The target was a DM2 domain-containing protein from a flowering plant (Pentapetalae), possibly one domain of a longer chain. Its site consisted of two helical stretches and the loops and strand beside them. The starting binder was an 81-residue, three-helix miniprotein. Every structure and outcome here was computed, not measured in an assay.

Target sequence: MLQTRAEQSSQAKKSKLEDVSQNQSSDPSLLPVIISDALAKFFGTGAREMLQSEALGRVWEYIKINQLEDPLSSMVIHCDAKLQELLGCESISALGIQEMLVRHHLLKQ

Starting binder: SMKREIFRFLYNYLMAMGYVYAKKNGDSAEALERFIDDLFDEDLESYGFKEYLDEEDIKKMRKKIKEIVKKIIKVLKELAQ

Predicted structure:
């Protein structure tokens, strides 16, 4: 039983996958980020490092618990005072929230 | 393209909700799947996405996002444990 050709191909694929910086090693949702001081204050935490999915998830959880989504258009978010302090606007699109957070509050590393 | 931007938004949004559901006890993966189905069945019009997507686009996006989100919620639960 000599799977020489198949065995070598399987090992080459494993080594290639391990050497390539692809989704497994840099999945954005599992990427640690440094949160801004403003975002840490919004969360009420002294921590500065968390997963990107956690940071986005905690902001969206806040929006849903406080019913900040426009009842007729899920794209429209009506900021309360606390969210306005973080985002600097009274109203923002769901797309705009994610852009603002990723751009200004979720720092790489 | 608008289809790519819609997919990117839904991917990031549903990954964020994956975190929210991962920290709950019980059948969080099943609850998230229902949330995804509700979004695709009922909420796309409310986002203004319906005019950019035909039924085949919606079917493909829903299936792909469900597969990805299910895998990630398992990882998030293991990290939280």
């Amino acid at each position: 039983m000599l799977q020489t050709r198949a065995e070598q191909s399987s090992q080459a694929k494993k080594s290639k996958l391990e050497d390539v910086s692809q989704n497994q090693s840099s999945d954005p949702s599992l990427l640690p980020v440094i949160i801004s001081d403003a975002l840490a204050k919004f969360f009420g935490t002294g921590a500065r490092e968390m997963l990107q999915s956690e940071a986005l998830g905690r902001v969206w959880e806040y929006i849903k618990i406080n019913q900040l989504e426009d009842p007729l258009s899920s794209m429209v978010i009506h900021c309360d005072a606390k969210l306005q302090e973080l985002l600097g606007c009274e109203s923002i699109s769901a797309l705009g929230i994610q852009e603002m957070l990723v751009r200004h509050h979720l720092l790489k590393q | 393209s608008m289809k790519r931007e819609i997919f990117r938004f839904l991917y990031n949004y549903l990954m964020a909700m994956g975190y929210v559901y991962a920290k709950k006890n019980g059948d969080s993966a099943e609850a998230l799947e229902r949330f995804i189905d509700d979004l695709f069945d009922e909420d796309l019009e409310s986002y203004g996405f319906k005019e950019y997507l035909d039924e085949e686009d919606i079917k493909k996006m829903r299936k792909k996002i469900k597969e990805i989100v299910k895998k990630i919620i398992k990882v998030l639960k293991e990290l939280a444990q």

Each round mutated the binder, and contact partners are target residues throughout.

Round 1 combined Asn12Leu, Tyr19His and Tyr47Trp. Asn12 had grazed target Gln98, Tyr19 had lain against Ser53, Glu54 and Gly57 with a hydrogen bond to Glu54, and Tyr47 had rested on Ser74 and Met75. The predicted verdict was beneficial, and this variant became the running best. Leu12 reached target Leu56, His19 added Leu51 and hydrogen-bonded to Ser53 instead, and Trp47 kept the old partners. Binder Lys23 and Lys24 formed salt bridges to Glu54 and Glu61. Pairing two leucines plausibly buried more nonpolar surface, though no mutation could be credited alone.

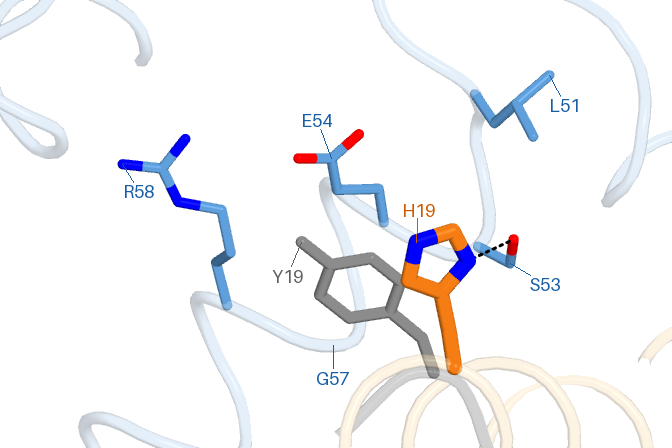
Tyr19His beside target Leu51, Ser53, Glu54 and Gly57, with the old side chain gray, the new one orange and target residues blue. Here and below, any dashes link polar atoms that lie close in one sampled model; only those that persist from model to model count as bonds in the text.

Round 2 paired Glu5Trp with Leu12Asn. Glu5 had only brushed target Leu95, while Leu12 had sat on Leu56. Checked in silico, the pair looked like a large downgrade and was dropped. Trp5 and Asn12 made only glancing contacts, and binder Lys23 lost its salt bridge. A polar amide was probably a poor partner for Leu56, in keeping with round 1, although Trp5 may have contributed.

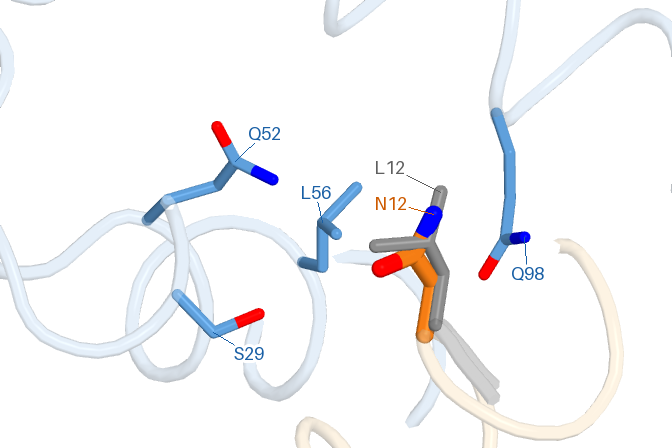
Leu12Asn near target Ser29, Gln52, Leu56 and Gln98, with the old binder laid onto the new pose.

Round 3 introduced Met2Gln and Ala16Arg. Met2 had no lasting contact, and Ala16 had nestled against target Leu56. Predicted binding of the mutant was greatly diminished, so neither change was kept. The complex could not be placed reliably. Arginine was the likelier cause, since it put a long, charged chain where a methyl group had met a nonpolar surface.

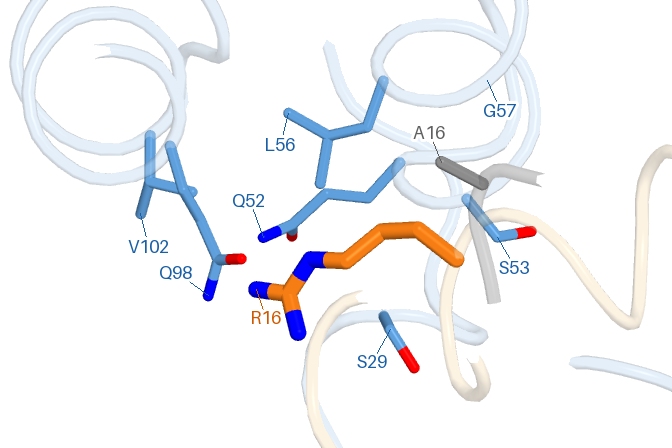
Ala16Arg among target Gln52, Ser53, Leu56 and Gly57.

Round 4 tried Arg8Tyr, Tyr11Trp and Leu79Lys. Arg8 had no steady partner, Tyr11 had hydrogen-bonded to target Asp27 and Ser29, and Leu79 had skimmed Leu51. Computationally, this binder compared unfavorably with the running best and was set aside. Trp11 still leaned on Asp27 but made neither hydrogen bond, while Tyr8 and Lys79 found nothing to hold. Losing the tyrosine hydroxyl may have mattered, as may the loss of polar contacts from binder His19 and Lys23.

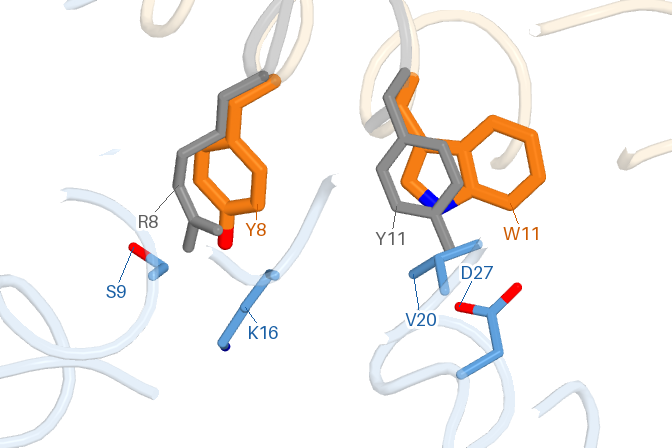
Tyr11Trp and Arg8Tyr with target Ser9, Lys16, Val20 and Asp27, the old binder laid onto the new pose.

Round 5 made Glu5Lys and Ala16Lys, replacing a faint contact with target Leu95 and a close one with Leu56. The variant was predicted to be a far weaker binder than the running best and was discarded. No dependable pose emerged. As with arginine, a long cation at position 16 probably could not fit against the target helix.

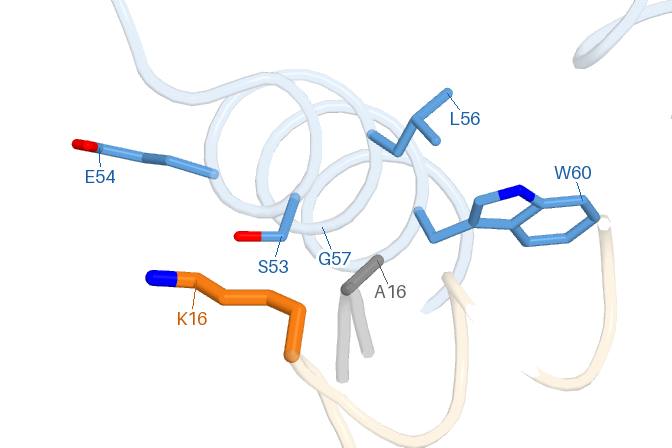
Ala16Lys beside target Ser53, Leu56, Gly57 and Trp60.

Round 6 combined Tyr13Phe and Ala16Glu. Tyr13 had lain against target Trp60 and Lys64, hydrogen-bonding to the lysine, and Ala16 had met Leu56. Carrying both, the binder was expected to attach much less firmly, and the running best stood. Its placement was uncertain. Phenylalanine preserved the aromatic ring, so suspicion fell mainly on position 16, where a negative charge seemed no more welcome than a positive one.

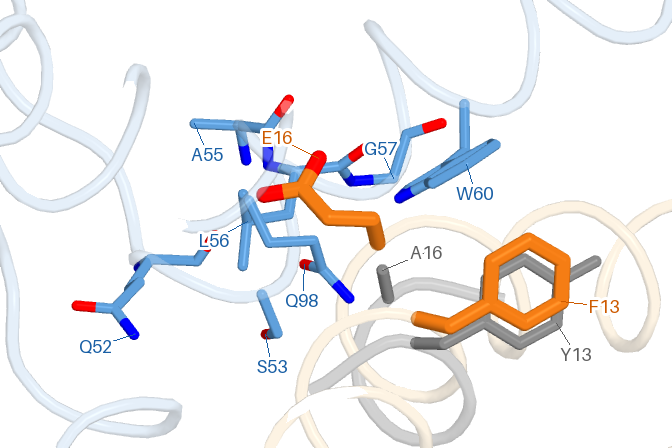
Ala16Glu and Tyr13Phe near target Leu56, Gly57 and Trp60, with the variant laid onto the earlier pose.

Round 7 tested Leu12Met and Trp47Leu. Leu12 had contacted target Leu56, and Trp47 had covered Ser74 and Met75. The computed verdict was inconsequential, and the running best was retained. In a shifted pose, Met12 touched Leu56 and Gln98, while Leu47 held only Met75. Binder Tyr13 and Met17 gained packing as other contacts lapsed. Both positions apparently tolerated another hydrophobic side chain, though a gain could have masked a loss.

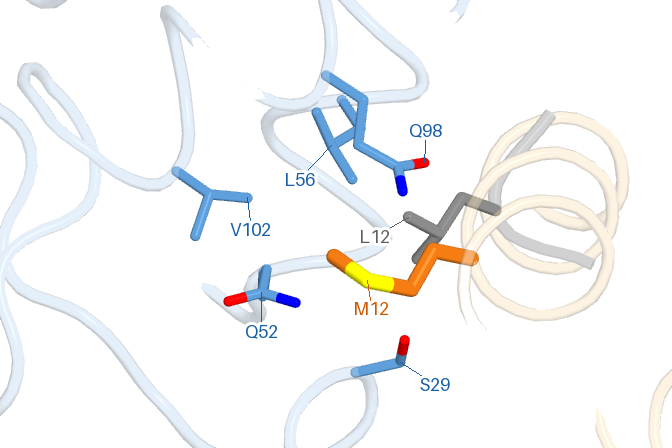
Leu12Met near target Leu56, Gln98 and Val102.

Round 8 brought Leu12Ile and Tyr13Glu, at residues that had rested on target Leu56 and on Trp60 and Lys64, respectively. In silico, this looked like a severe downgrade and went no further. There was no trustworthy pose to inspect. Glutamate might have paired with Lys64, but it removed the ring lying against Trp60. Isoleucine, branched close to the backbone, may also have fitted poorly.

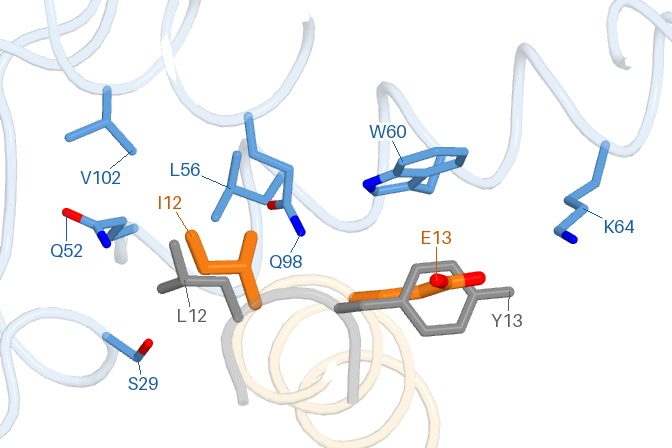
Leu12Ile and Tyr13Glu near target Leu56, Trp60 and Lys64, with the variant laid onto the earlier pose.

Round 9 paired Arg8Trp with His19Asn. Arg8 had been free of steady contacts, whereas His19 had touched target Leu51, Ser53 and Glu54. The mutant's modelled binding was diminished, and it was not kept. Trp8 reached Pro28, but Asn19 lost its hold, and the pose moved, taking binder Leu12 off Leu56. Asparagine probably lacked the reach and flat surface of a ring.

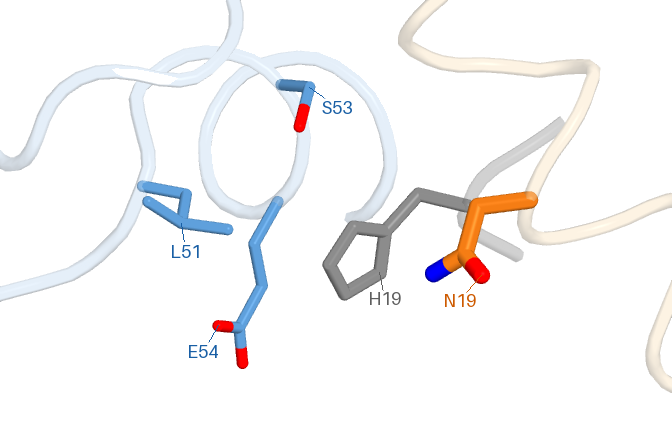
His19Asn beside target Leu51, Ser53 and Glu54.

Round 10 introduced Val20Pro and Ile68Val. Val20 had sat over target Gly57 and Glu61, and Ile68 had just reached Asp27. Computationally, the binder bound far less favorably than the running best, which stayed in place. No convincing complex was found. Proline lacks the amide hydrogen needed within a helix, so it probably distorted the binder's main contact helix.

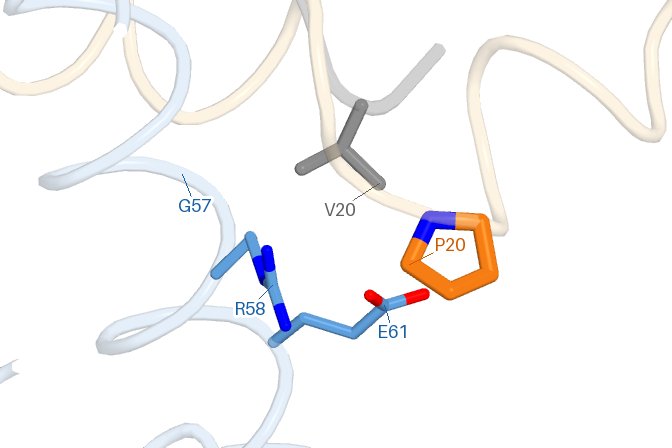
Val20Pro near target Gly57, Arg58 and Glu61, with the variant laid onto the earlier pose.

Round 11 combined Val20Glu, Lys71Gln and Leu76Tyr. Val20 had contacted target Gly57 and Glu61, Lys71 had grazed Gln24, and Leu76 had lightly touched Leu30, Leu51 and Ser53. The variant was a weaker predicted binder and was dropped. Gln71 met target Leu17 and Tyr76 met Leu30, but Glu20, still on Gly57, lay close to Glu61. Repulsion between the carboxylates may have driven the accompanying pose shift, which separated binder Leu12 from Leu56.

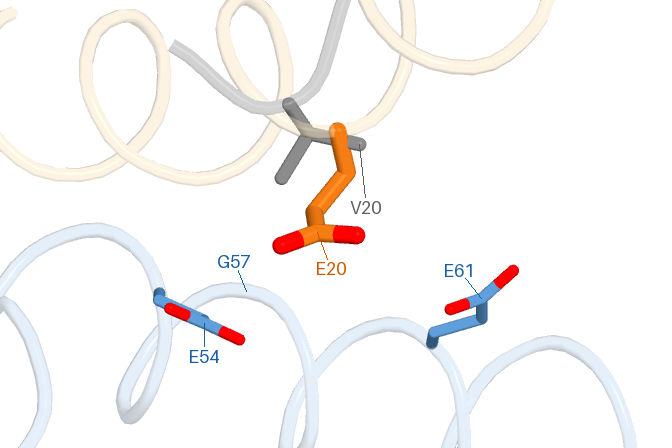
Val20Glu near target Glu54, Gly57 and Glu61, with the old binder laid onto the new pose.

Round 12 tried Tyr11Phe, Lys23Asn and Lys71Gln. Tyr11 had hydrogen-bonded to target Asp27 and Ser29, Lys23 had paired with Glu54, and Lys71 had brushed Gln24. With these mutations, the binder was expected to attach less firmly, so none was adopted. Phe11 made only faint contact, and Asn23 and Gln71 made none that lasted. Removing a hydroxyl and two positive charges probably left the target's acidic residues less well matched.

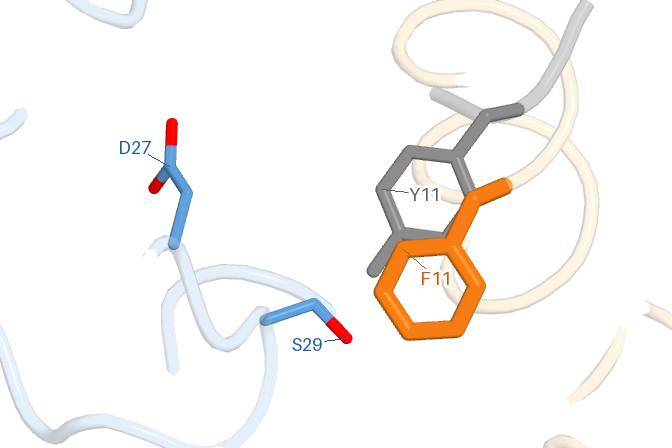
Tyr11Phe beside target Asp27 and Ser29.

Round 13 made Ala16Asp and Leu76Ile. Ala16 had abutted target Leu56, while Leu76 had only skirted Leu30, Leu51 and Ser53. The predicted verdict was strongly detrimental, and the pair was discarded. The pose was unresolved. Even a short charged side chain seemed unsuited to position 16, perhaps because burying a carboxylate is costly and aspartate favors helices much less than alanine does.

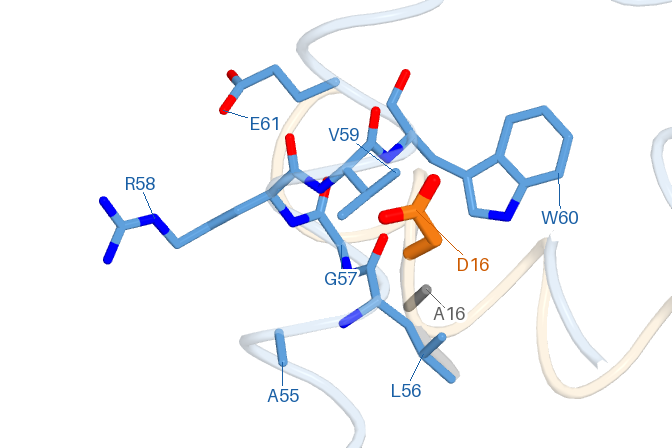
Ala16Asp near target Leu56, Gly57 and Trp60, with the variant laid onto the earlier pose.

Round 14 paired Ala16Phe with Ser46Tyr. Ala16 had faced target Leu56, and Ser46 had hydrogen-bonded to Ser74 through both backbone and side chain. Checked in silico, the variant looked like a steep downgrade and was set aside. It could not be positioned with confidence. Phenylalanine is nonpolar, so lack of room at position 16 was the simplest explanation covering every replacement there, although Tyr46 may also have disrupted the Ser74 contact.

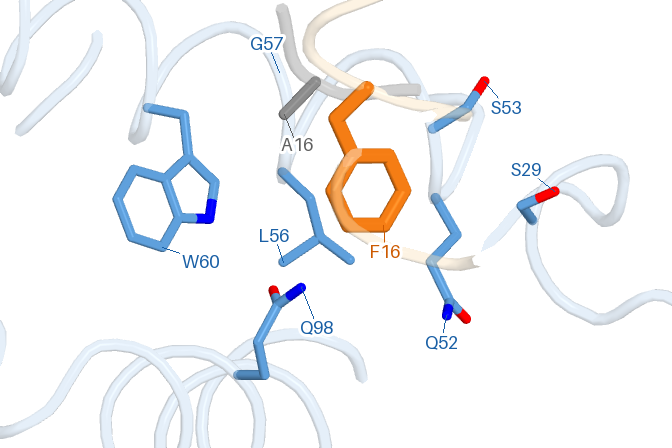
Ala16Phe among target Ser53, Leu56, Gly57 and Trp60.

Round 15 tested His19Ser and Lys24Tyr. His19 had lain on target Leu51, Ser53 and Glu54, and Lys24 had formed a salt bridge with Glu61. Predicted binding of the mutant was diminished, leaving the running best unchanged. The pose shifted, Ser19 had no stable partner, and Tyr24 hardly reached Glu61. The cost probably came from shrinking position 19, removing the charge pair, or both.

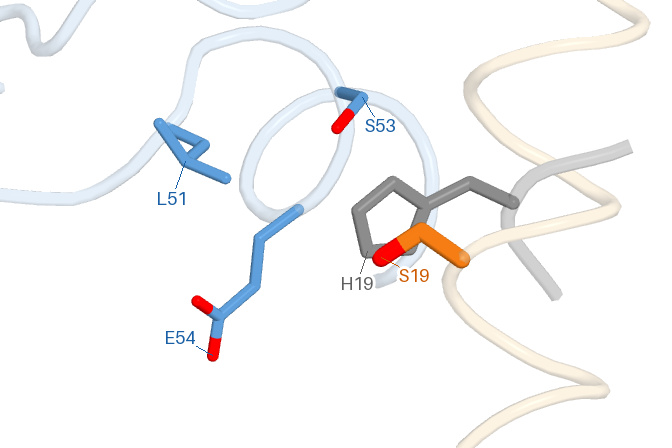
His19Ser beside target Leu51, Ser53 and Glu54.

Round 16 introduced Met15Tyr and Val75Tyr. Met15 had touched target Ser29, and Val75 had touched Leu30. Computationally, this binder compared favorably with the running best and replaced it. Tyr15 spread across Asp27, Ser29, Leu30 and Ser53 and hydrogen-bonded to Asp27, while Tyr75 reached Leu51. Binder Trp47 gained Trp60 and Phe49 gained Leu95, although Tyr13 lost its hydrogen bond. The larger rings probably covered this partly polar edge of the site more fully.

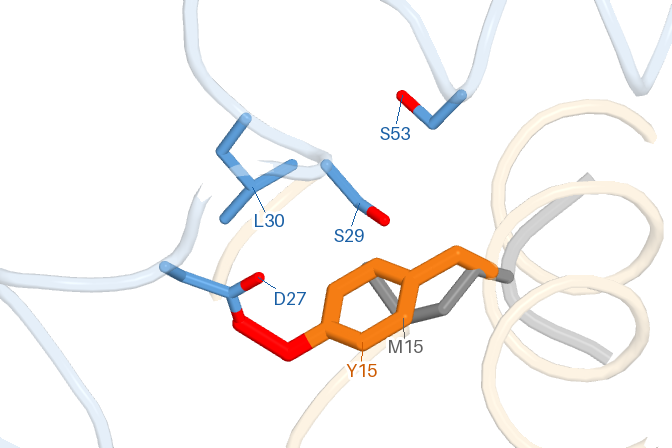
Met15Tyr among target Asp27, Ser29, Leu30 and Ser53.

Round 17 combined Tyr15Met and His19Tyr. Tyr15 had spanned the target's Asp27 loop and Ser53, and His19 had contacted Leu51, Ser53 and Glu54, with a hydrogen bond to Ser53. The variant was predicted to be a much weaker binder and was not kept. Met15 retained only Ser29, and Tyr19 kept the packing without the hydrogen bond. Binder Leu12 left Leu56, and Asp43 lost a salt bridge to Lys64. Position 15 gave up more contact, making it the likelier cause.

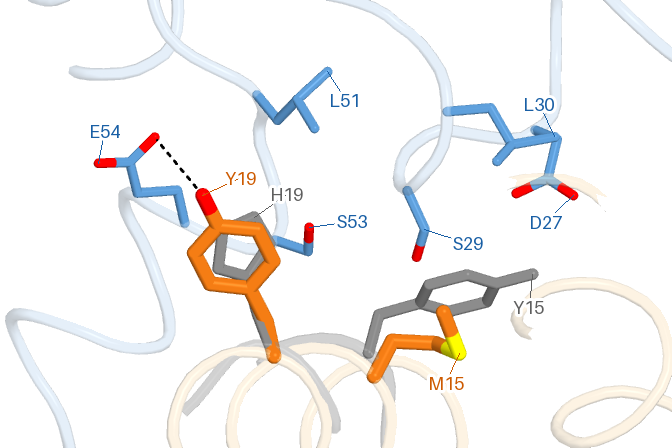
Tyr15Met and His19Tyr near target Asp27, Ser29, Leu30, Leu51, Ser53 and Glu54.

Round 18 paired His19Tyr with Val20Leu. His19 had the same partners as before, and Val20 had rested on target Gly57 and Glu61. Carrying both, the binder was expected to attach more firmly and became the running best. Tyr19 lay on Ser53 and Glu54, Leu20 kept valine's partners, and binder Tyr75 added Leu30, while Tyr15 lost its hydrogen bond. These contacts did not clearly explain the gain. Leucine may have filled the space over Gly57 better, and it favors helices more than valine does. Tyr19 was evidently tolerated here, which pointed further toward Tyr15Met in round 17.

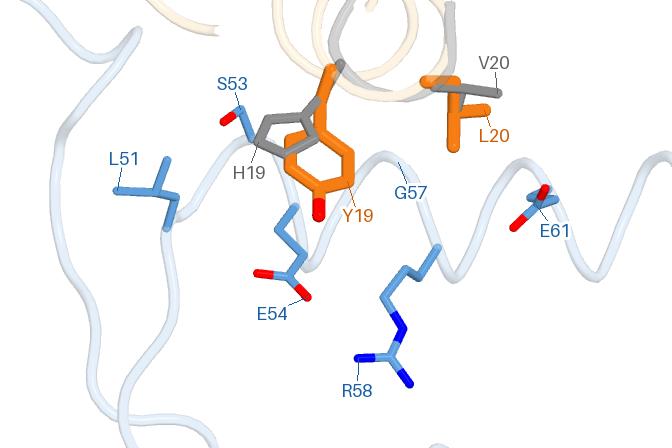
His19Tyr and Val20Leu near target Ser53, Glu54, Gly57 and Glu61.

The round 18 design was the best overall, with a confidently modelled interface and far better predicted binding than the start. It carried Asn12Leu, Met15Tyr, Val20Leu, Tyr47Trp and Val75Tyr, with position 19 back at tyrosine.

Final binder: SMKREIFRFLYLYLYAMGYLYAKKNGDSAEALERFIDDLFDEDLESWGFKEYLDEEDIKKMRKKIKEIVKKIIKYLKELAQ

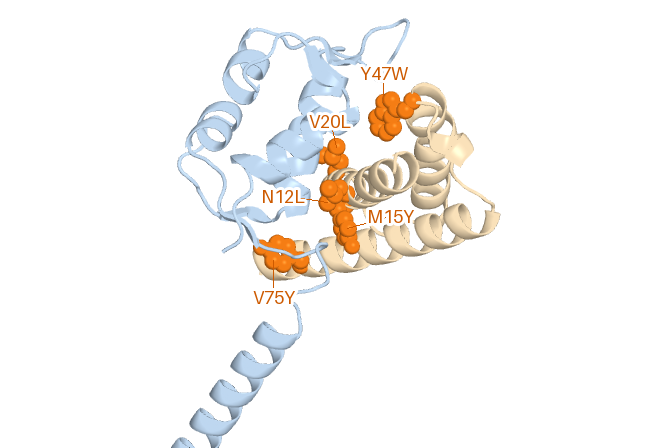
The final complex, with the target pale blue, the binder pale orange and side chains that differ from the start as orange spheres.

Overall, the predictions favored a binder whose first helix laid nonpolar side chains along the target's Leu56, Gly57 and Trp60. That meant leucine or methionine at binder position 12, alanine at 16 and leucine at 20, with Phe9, Tyr13 and Met17 against Trp60. Tryptophan at 47 and Phe49 covered target Met75 and its neighbors, while Ser46 hydrogen-bonded to Ser74. At the other edge, the predictions favored tyrosines at 15 and 75 near target Ser29, Leu30 and Leu51, and a tyrosine or histidine ring at 19. Binder Lys24, Asp43 and Lys71 supplied opposite charges for target Glu61, Lys64 and Asp27.

The predictions most consistently disfavored bulk or charge at position 16. They also went against variants with asparagine at 12, glutamate at 13, a small polar residue at 19, proline or glutamate at 20, or the loss of Tyr11. Because mutations were always made together, each preference remained an inference.